A tyrosine with an aspartate beside it stands out in the loop-rich binding site of this target, a fibrinogen C-terminal domain-containing protein from Sophophora. The binder is a three-helix miniprotein of 66 residues. All structures and outcomes here are computed, with nothing measured in a lab.

Target sequence: MKNSKSLFIESDLKGIFEITVPGLDPFPVMCDATIAGAGWTVIASRSNVNLNFFRNWTEYTRGFGDLSGDFFIGLDKLHAITKSQTHELYIYLEDFSGVTRFAQYDDFYIENENVLYKMTKLGTYTGDAGDSLKTQKDHKFSTYDSDNDSTNENCALTRLGAWWYSSCTNSNLFGIYYSGTYASSMDYKGMYWHGWHGSLYSYKTMKMMVRPKCRCL

Starting binder: QEEKRKELYERFGKVIKVIGAYGKDEELSKKIAEVVKKYLGKHPTLEAMLEAIAKLAEEVEALLAQ

Each trial mutates the parent sequence, meaning the best binder so far, which changes only where stated. Mutated residues are always the binder's, and the residues they touch are the target's.

Where does glutamate in place of Tyr9, which lies against and hydrogen-bonds to target Arg55 from helix 1, land relative to the parent sequence? Above it, by prediction, and it is carried forward. Glu9 hydrogen-bonds to Asn56 and Tyr144, while binder Arg5 gains a salt bridge to Asp145. These links may outweigh repulsion from nearby target Glu59.

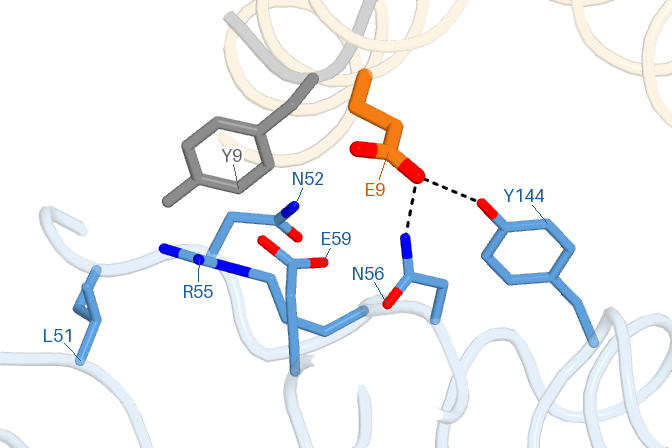
Glutamate (orange) in place of Tyr9 (gray), with target Arg55, Asn56, Glu59 and Tyr144 in blue. Only one of the repeated predictions is pictured each time, with dashes for its possible hydrogen bonds; the description keeps to bonds found in a majority of the models.

Would histidine in place of Glu9, asparagine in place of Lys17 (against target Val49 and Asn50) and leucine in place of Met49 (against Tyr144) outcompete the parent sequence? No, the variant is predicted to lose. His9 and Asn17 form hydrogen bonds and Leu49 still meets Tyr144, but the binder's Arg5 salt bridge disappears. No single mutation can be blamed.

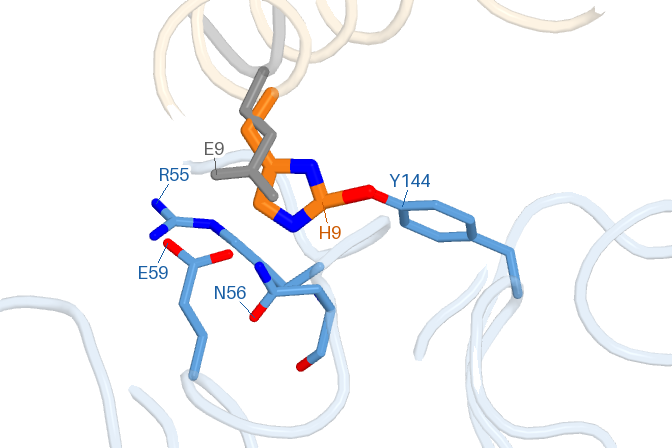
Histidine in place of Glu9, with target Arg55, Asn56, Glu59 and Tyr144.

Does phenylalanine in place of Met49, touching Tyr144 from helix 3, weaken the binder? Yes, predicted binding is weaker. The ring reaches Phe54 and Leu157 as well as Tyr144, so the contacts do not explain the loss.

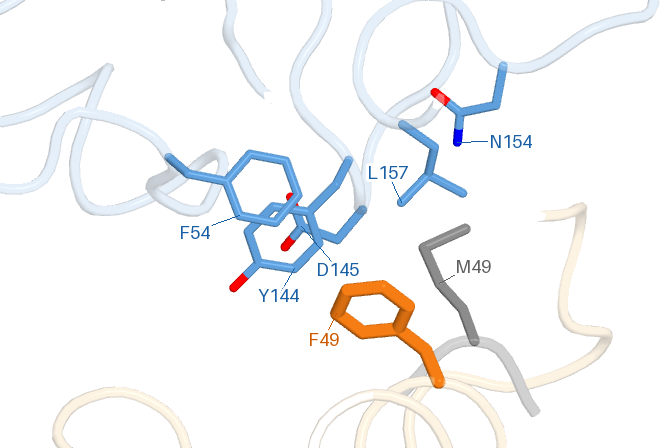
Phenylalanine in place of Met49, with target Phe54, Tyr144 and Leu157.

Is binding better or worse with lysine in place of Glu9, the partner of Asn56 and Tyr144, and phenylalanine in place of His43, a loop residue grazing Leu157? Far worse, as modelled. Lys9 pairs with Glu59 and Phe43 rests on Leu157, perhaps too little to replace the lost Glu9 hydrogen bonds and Arg5 salt bridge.

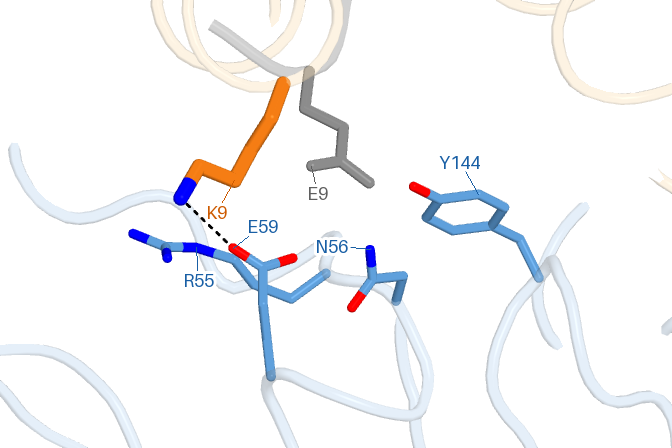
Lysine in place of Glu9, with target Asn56, Glu59 and Tyr144.

What happens to affinity with tyrosine in place of Glu9, bonded to Asn56 and Tyr144, and histidine in place of Lys17, beside target Val49 and Asn50? Predicted affinity rises, and both are kept. Tyr9 lies against Asn56, Tyr144 and Asp145, while His17 hydrogen-bonds to the backbone of Val49 and Asn50. Binder Phe12 and Gly13 also gain contacts. Only His17 distinguishes this sequence from the start, so it earns the credit for that advance, possibly by anchoring helix 1.

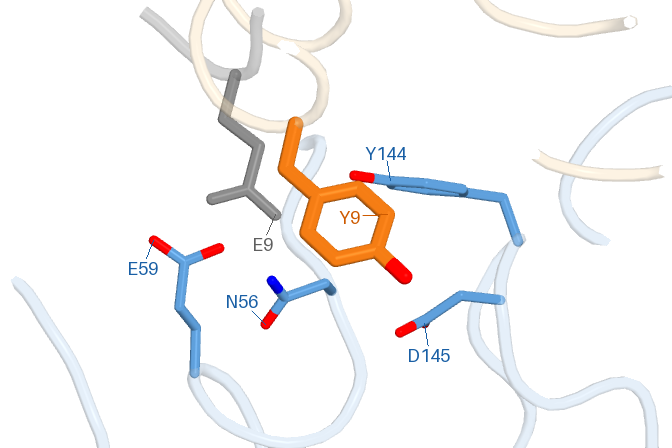
Tyrosine in place of Glu9, with target Asn56, Tyr144 and Asp145.

Where does the binder land with asparagine in place of that Tyr9 and alanine in place of Lys42, a loop residue salt-bridged to Asp147 and Asp149? Far below the parent sequence in the prediction. The binder shifts, Asn9 hydrogen-bonds to Glu59 and Tyr144, and Ala42 has no stable partner. Losing both aromatic packing and charge pairing is a likely cause.

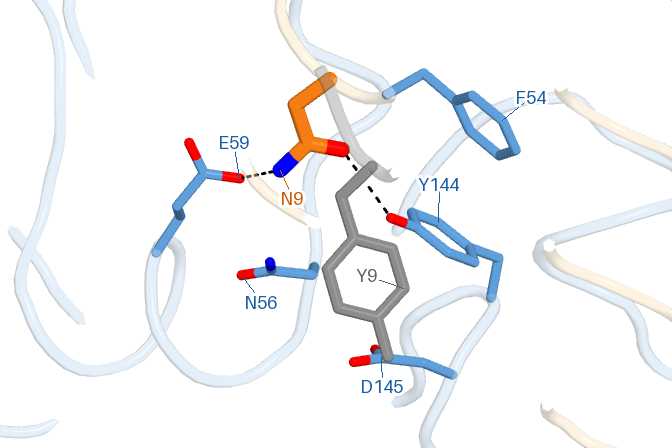
Asparagine in place of Tyr9, with target Glu59, Tyr144 and Asp145.

Would phenylalanine in place of Gly20, where helix 1 skims Ile176, Tyr177 and Tyr178, outcompete the parent sequence? No, it is expected to lose heavily. No reliable binding arrangement emerges, suggesting there is no room for a ring.

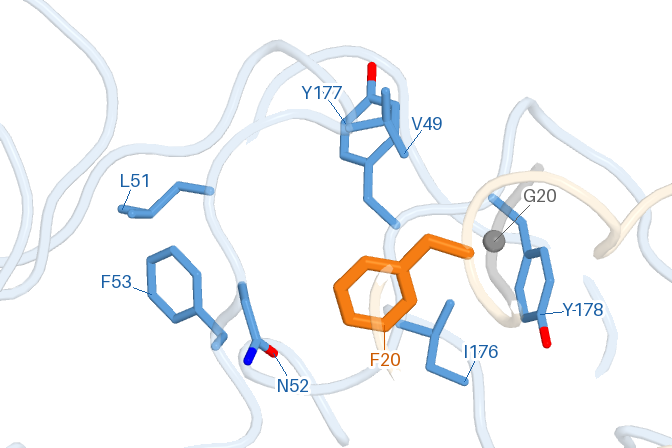
Phenylalanine in place of Gly20, with target Ile176, Tyr177 and Tyr178.

Is the binder weaker with leucine in place of Ala33 (against Ser185), serine in place of Gly41 (grazing Asn152 to Asn154) and glycine in place of the salt-bridging Lys42? Yes, far weaker by prediction. In a shifted pose, Leu33 meets Met186 and Lys189, while both loop positions merely brush Leu157. Removing Lys42 is again a suspect, though never tested alone.

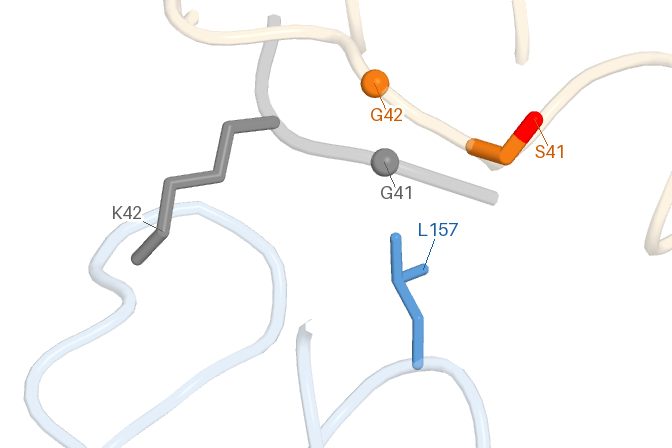
Glycine in place of Lys42 and serine in place of Gly41, with target Leu157 and the old binder overlaid on the new pose.

Is binding better or worse with valine in place of Ile16, which nestles against Phe54, Leu160 and Ile176 from helix 1? Much worse, as computed. One carbon shorter, valine retains only Phe54, probably leaving this hydrophobic patch underfilled in this parent sequence.

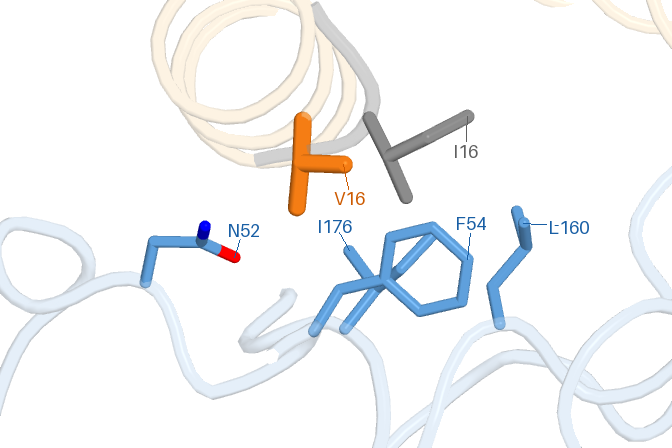
Valine in place of Ile16, with target Phe54, Leu160 and Ile176.

What does phenylalanine in place of Met49 do to affinity now that the methionine touches Asp145? It raises predicted affinity and is carried forward. The ring covers Tyr144 and Asp145, although binder Lys42 loses its bridge to Asp147. The same mutation hurts alongside Glu9 and Lys17, so its value apparently depends on how helix 1 sits.

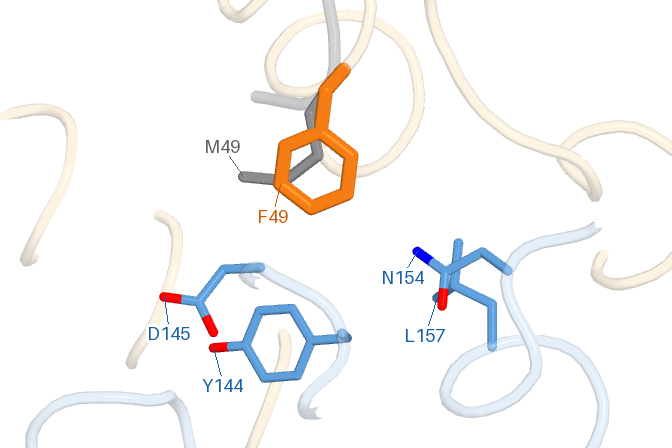
Phenylalanine in place of Met49, with target Tyr144, Asp145 and Leu157.

Where does the binder land with glutamate in place of Lys14, grazing Asn52, and asparagine in place of Lys24, a loop residue hydrogen-bonded to the backbone of Ser179 and Thr181? Below the parent sequence, as modelled. Glu14 stays peripheral, Asn24 holds nothing steadily, and binder Gly23 loses its backbone bond to Ala183. Asparagine may be too short to secure this loop, though the two effects are not separated.

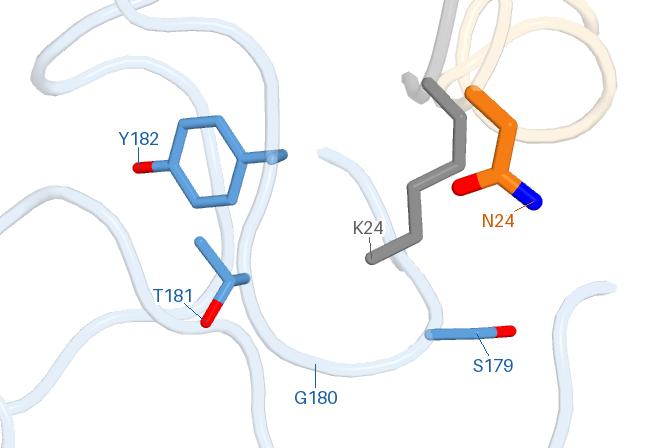
Asparagine in place of Lys24, with target Ser179 and Thr181.

Would leucine in place of Gly13, whose backbone bonds to Asn52, and aspartate in place of Gly41, now without a steady partner, outcompete the parent sequence? No, the prediction is a large loss, with no dependable placement of the binder. Leucine may crowd Asn52, or aspartate may strain a loop suited to flexible glycine.

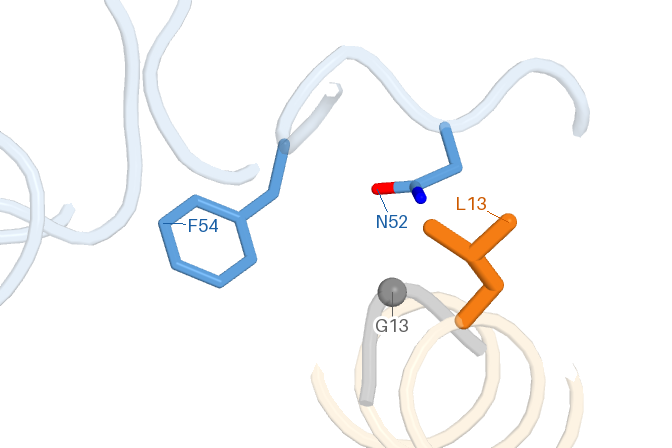
Leucine in place of Gly13, with target Asn52 and Phe54.

Is the binder weaker with valine in place of Ile16, on the hydrophobic patch, plus alanine in place of Val18 and phenylalanine in place of Leu56, both off the interface? No, it is predicted to be stronger, and all three are kept. Val16 now reaches Phe54, Leu160 and Ile176, binder Phe49 adds Leu157, and Lys42 regains Asp147. Repacking within the binder may let valine fit, but no mutation can take sole credit.

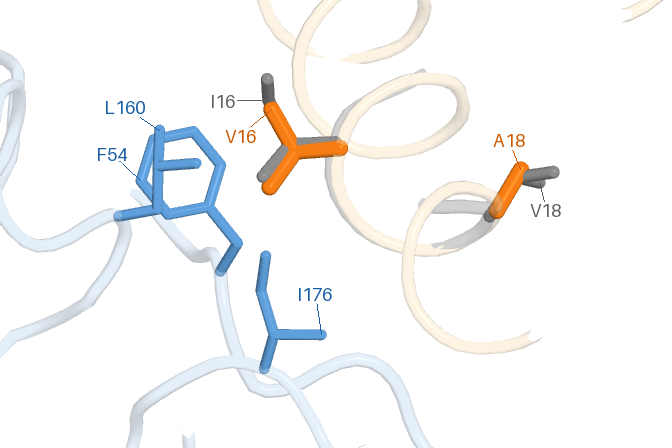
Valine in place of Ile16 and alanine in place of Val18, with target Phe54, Leu160 and Ile176.

Is binding better or worse with methionine in place of Phe49, which touches Tyr144, Asp145 and Leu157? Neither, it is expected to be similar, and Phe49 stays. Methionine keeps the first two contacts, which seem sufficient in this setting.

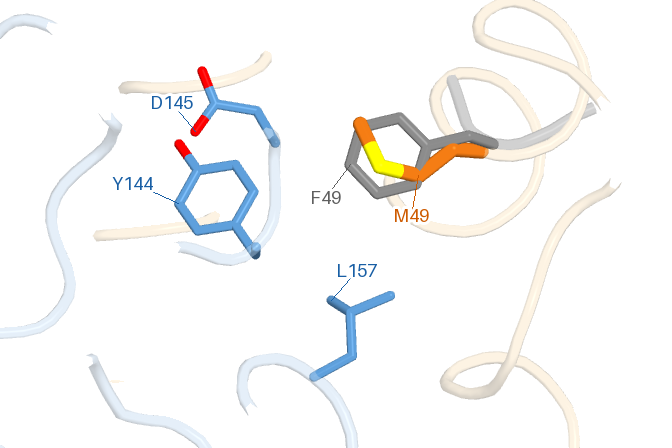
Methionine in place of Phe49, with target Tyr144, Asp145 and Leu157.

What does arginine in place of Ile19, resting on Ile176 and Tyr178 from helix 1, do to affinity? It lowers predicted affinity sharply. Arg19 leaves both for Met186, and binder Val16 loses Ile176. A long, charged side chain probably suits this nonpolar surface poorly.

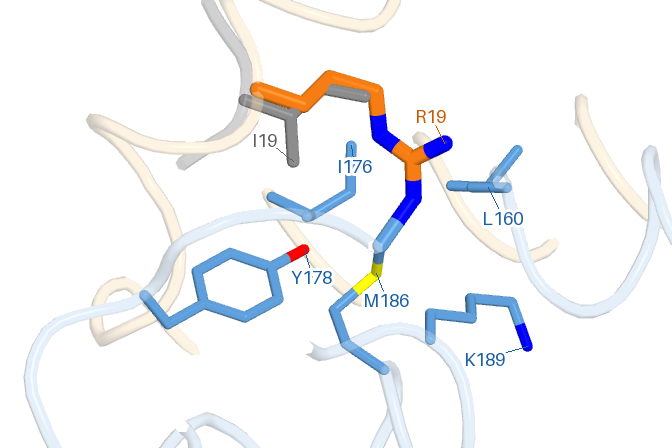
Arginine in place of Ile19, with target Ile176, Tyr178 and Met186.

Where does the binder land with asparagine in place of Gln1 and lysine in place of Glu7, neither engaging the target, plus asparagine in place of Ser29, backbone-bonded to Ser185 from helix 2? On par with the parent sequence, by prediction. Asn29 adds contacts with Ala183 and Met186 to no evident benefit, and keeps the backbone bond, which needs no particular side chain.

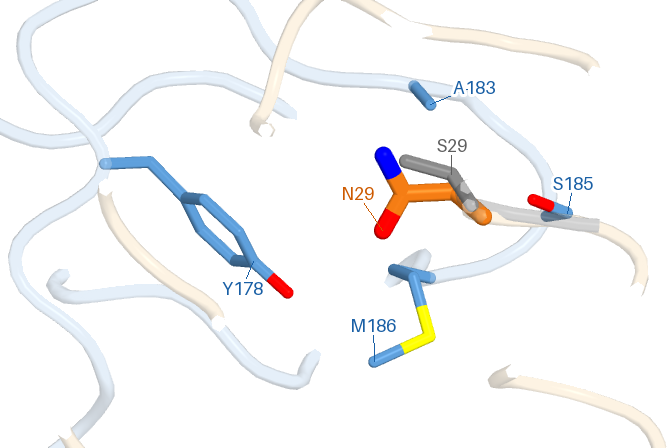
Asparagine in place of Ser29, with target Ala183, Ser185 and Met186.

Would glutamine in place of Ala33, against Ser185 on helix 2, outcompete the parent sequence? Plausibly not; the predictions look evenly matched. Gln33 keeps that contact and hydrogen-bonds to Lys189, a bond that may gain little in competition with water.

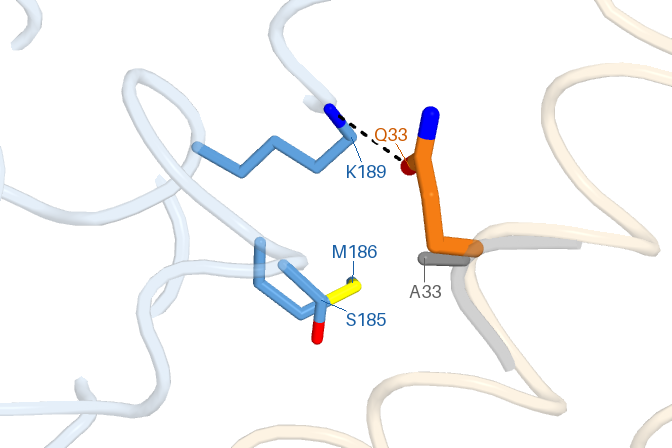
Glutamine in place of Ala33, with target Ser185 and Lys189.

Does methionine in place of Leu64, a helix 3 residue with no lasting target contact, weaken the binder? No, predicted binding is unchanged, presumably because methionine also stays clear of the target.

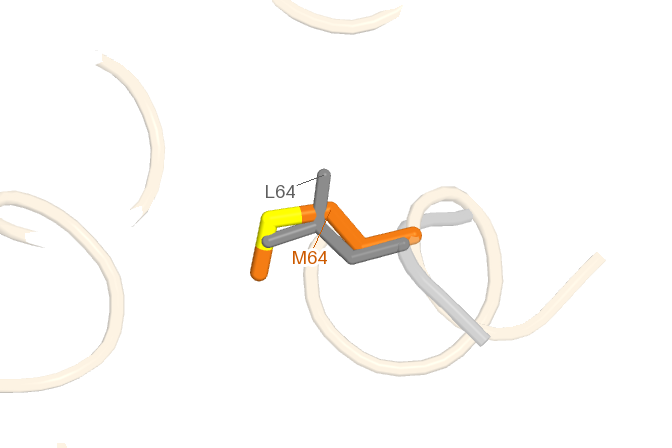
Methionine in place of Leu64, with no target residue close enough to draw.

The best design overall ranks far above the start in the predictions and differs from it by Val16, His17, Ala18, Phe49 and Phe56.

Its sequence: QEEKRKELYERFGKVVHAIGAYGKDEELSKKIAEVVKKYLGKHPTLEAFLEAIAKFAEEVEALLAQ

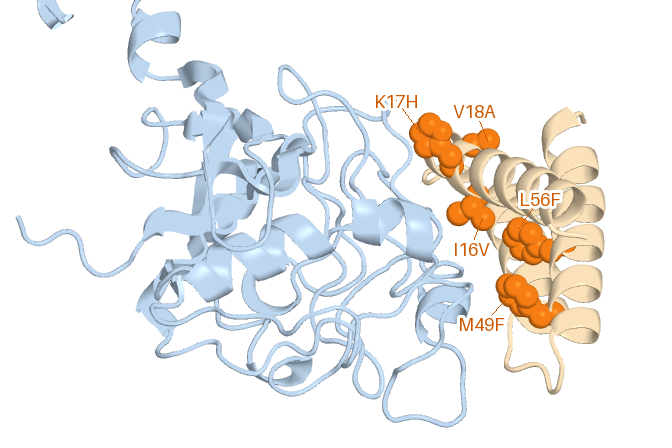
The final complex, with the target pale blue, the binder pale orange and side chains that differ from the start as orange spheres.

The predictions favor a nonpolar face on helix 1, with binder Phe12, Val16 and Ile19 covering target Phe54, Leu157, Leu160, Ile176 and Tyr178, and His17 bonding to the target backbone nearby. Around target Tyr144 and Asp145, they favor binder Tyr9 with phenylalanine or methionine at 49, although the choices at 9, 16 and 49 depend on the surrounding sequence. The binder's loops appear to need lysine at 24 for backbone hydrogen bonds and at 42 for the acidic patch around target Asp147. Helix 2 lies along target Ser185 and Met186 and tolerates amide side chains at 29 and 33. The changes to avoid are bulk at Gly20, arginine at 19 and, on the less certain evidence of combined mutations, bulk at Gly13 or loss of either loop lysine.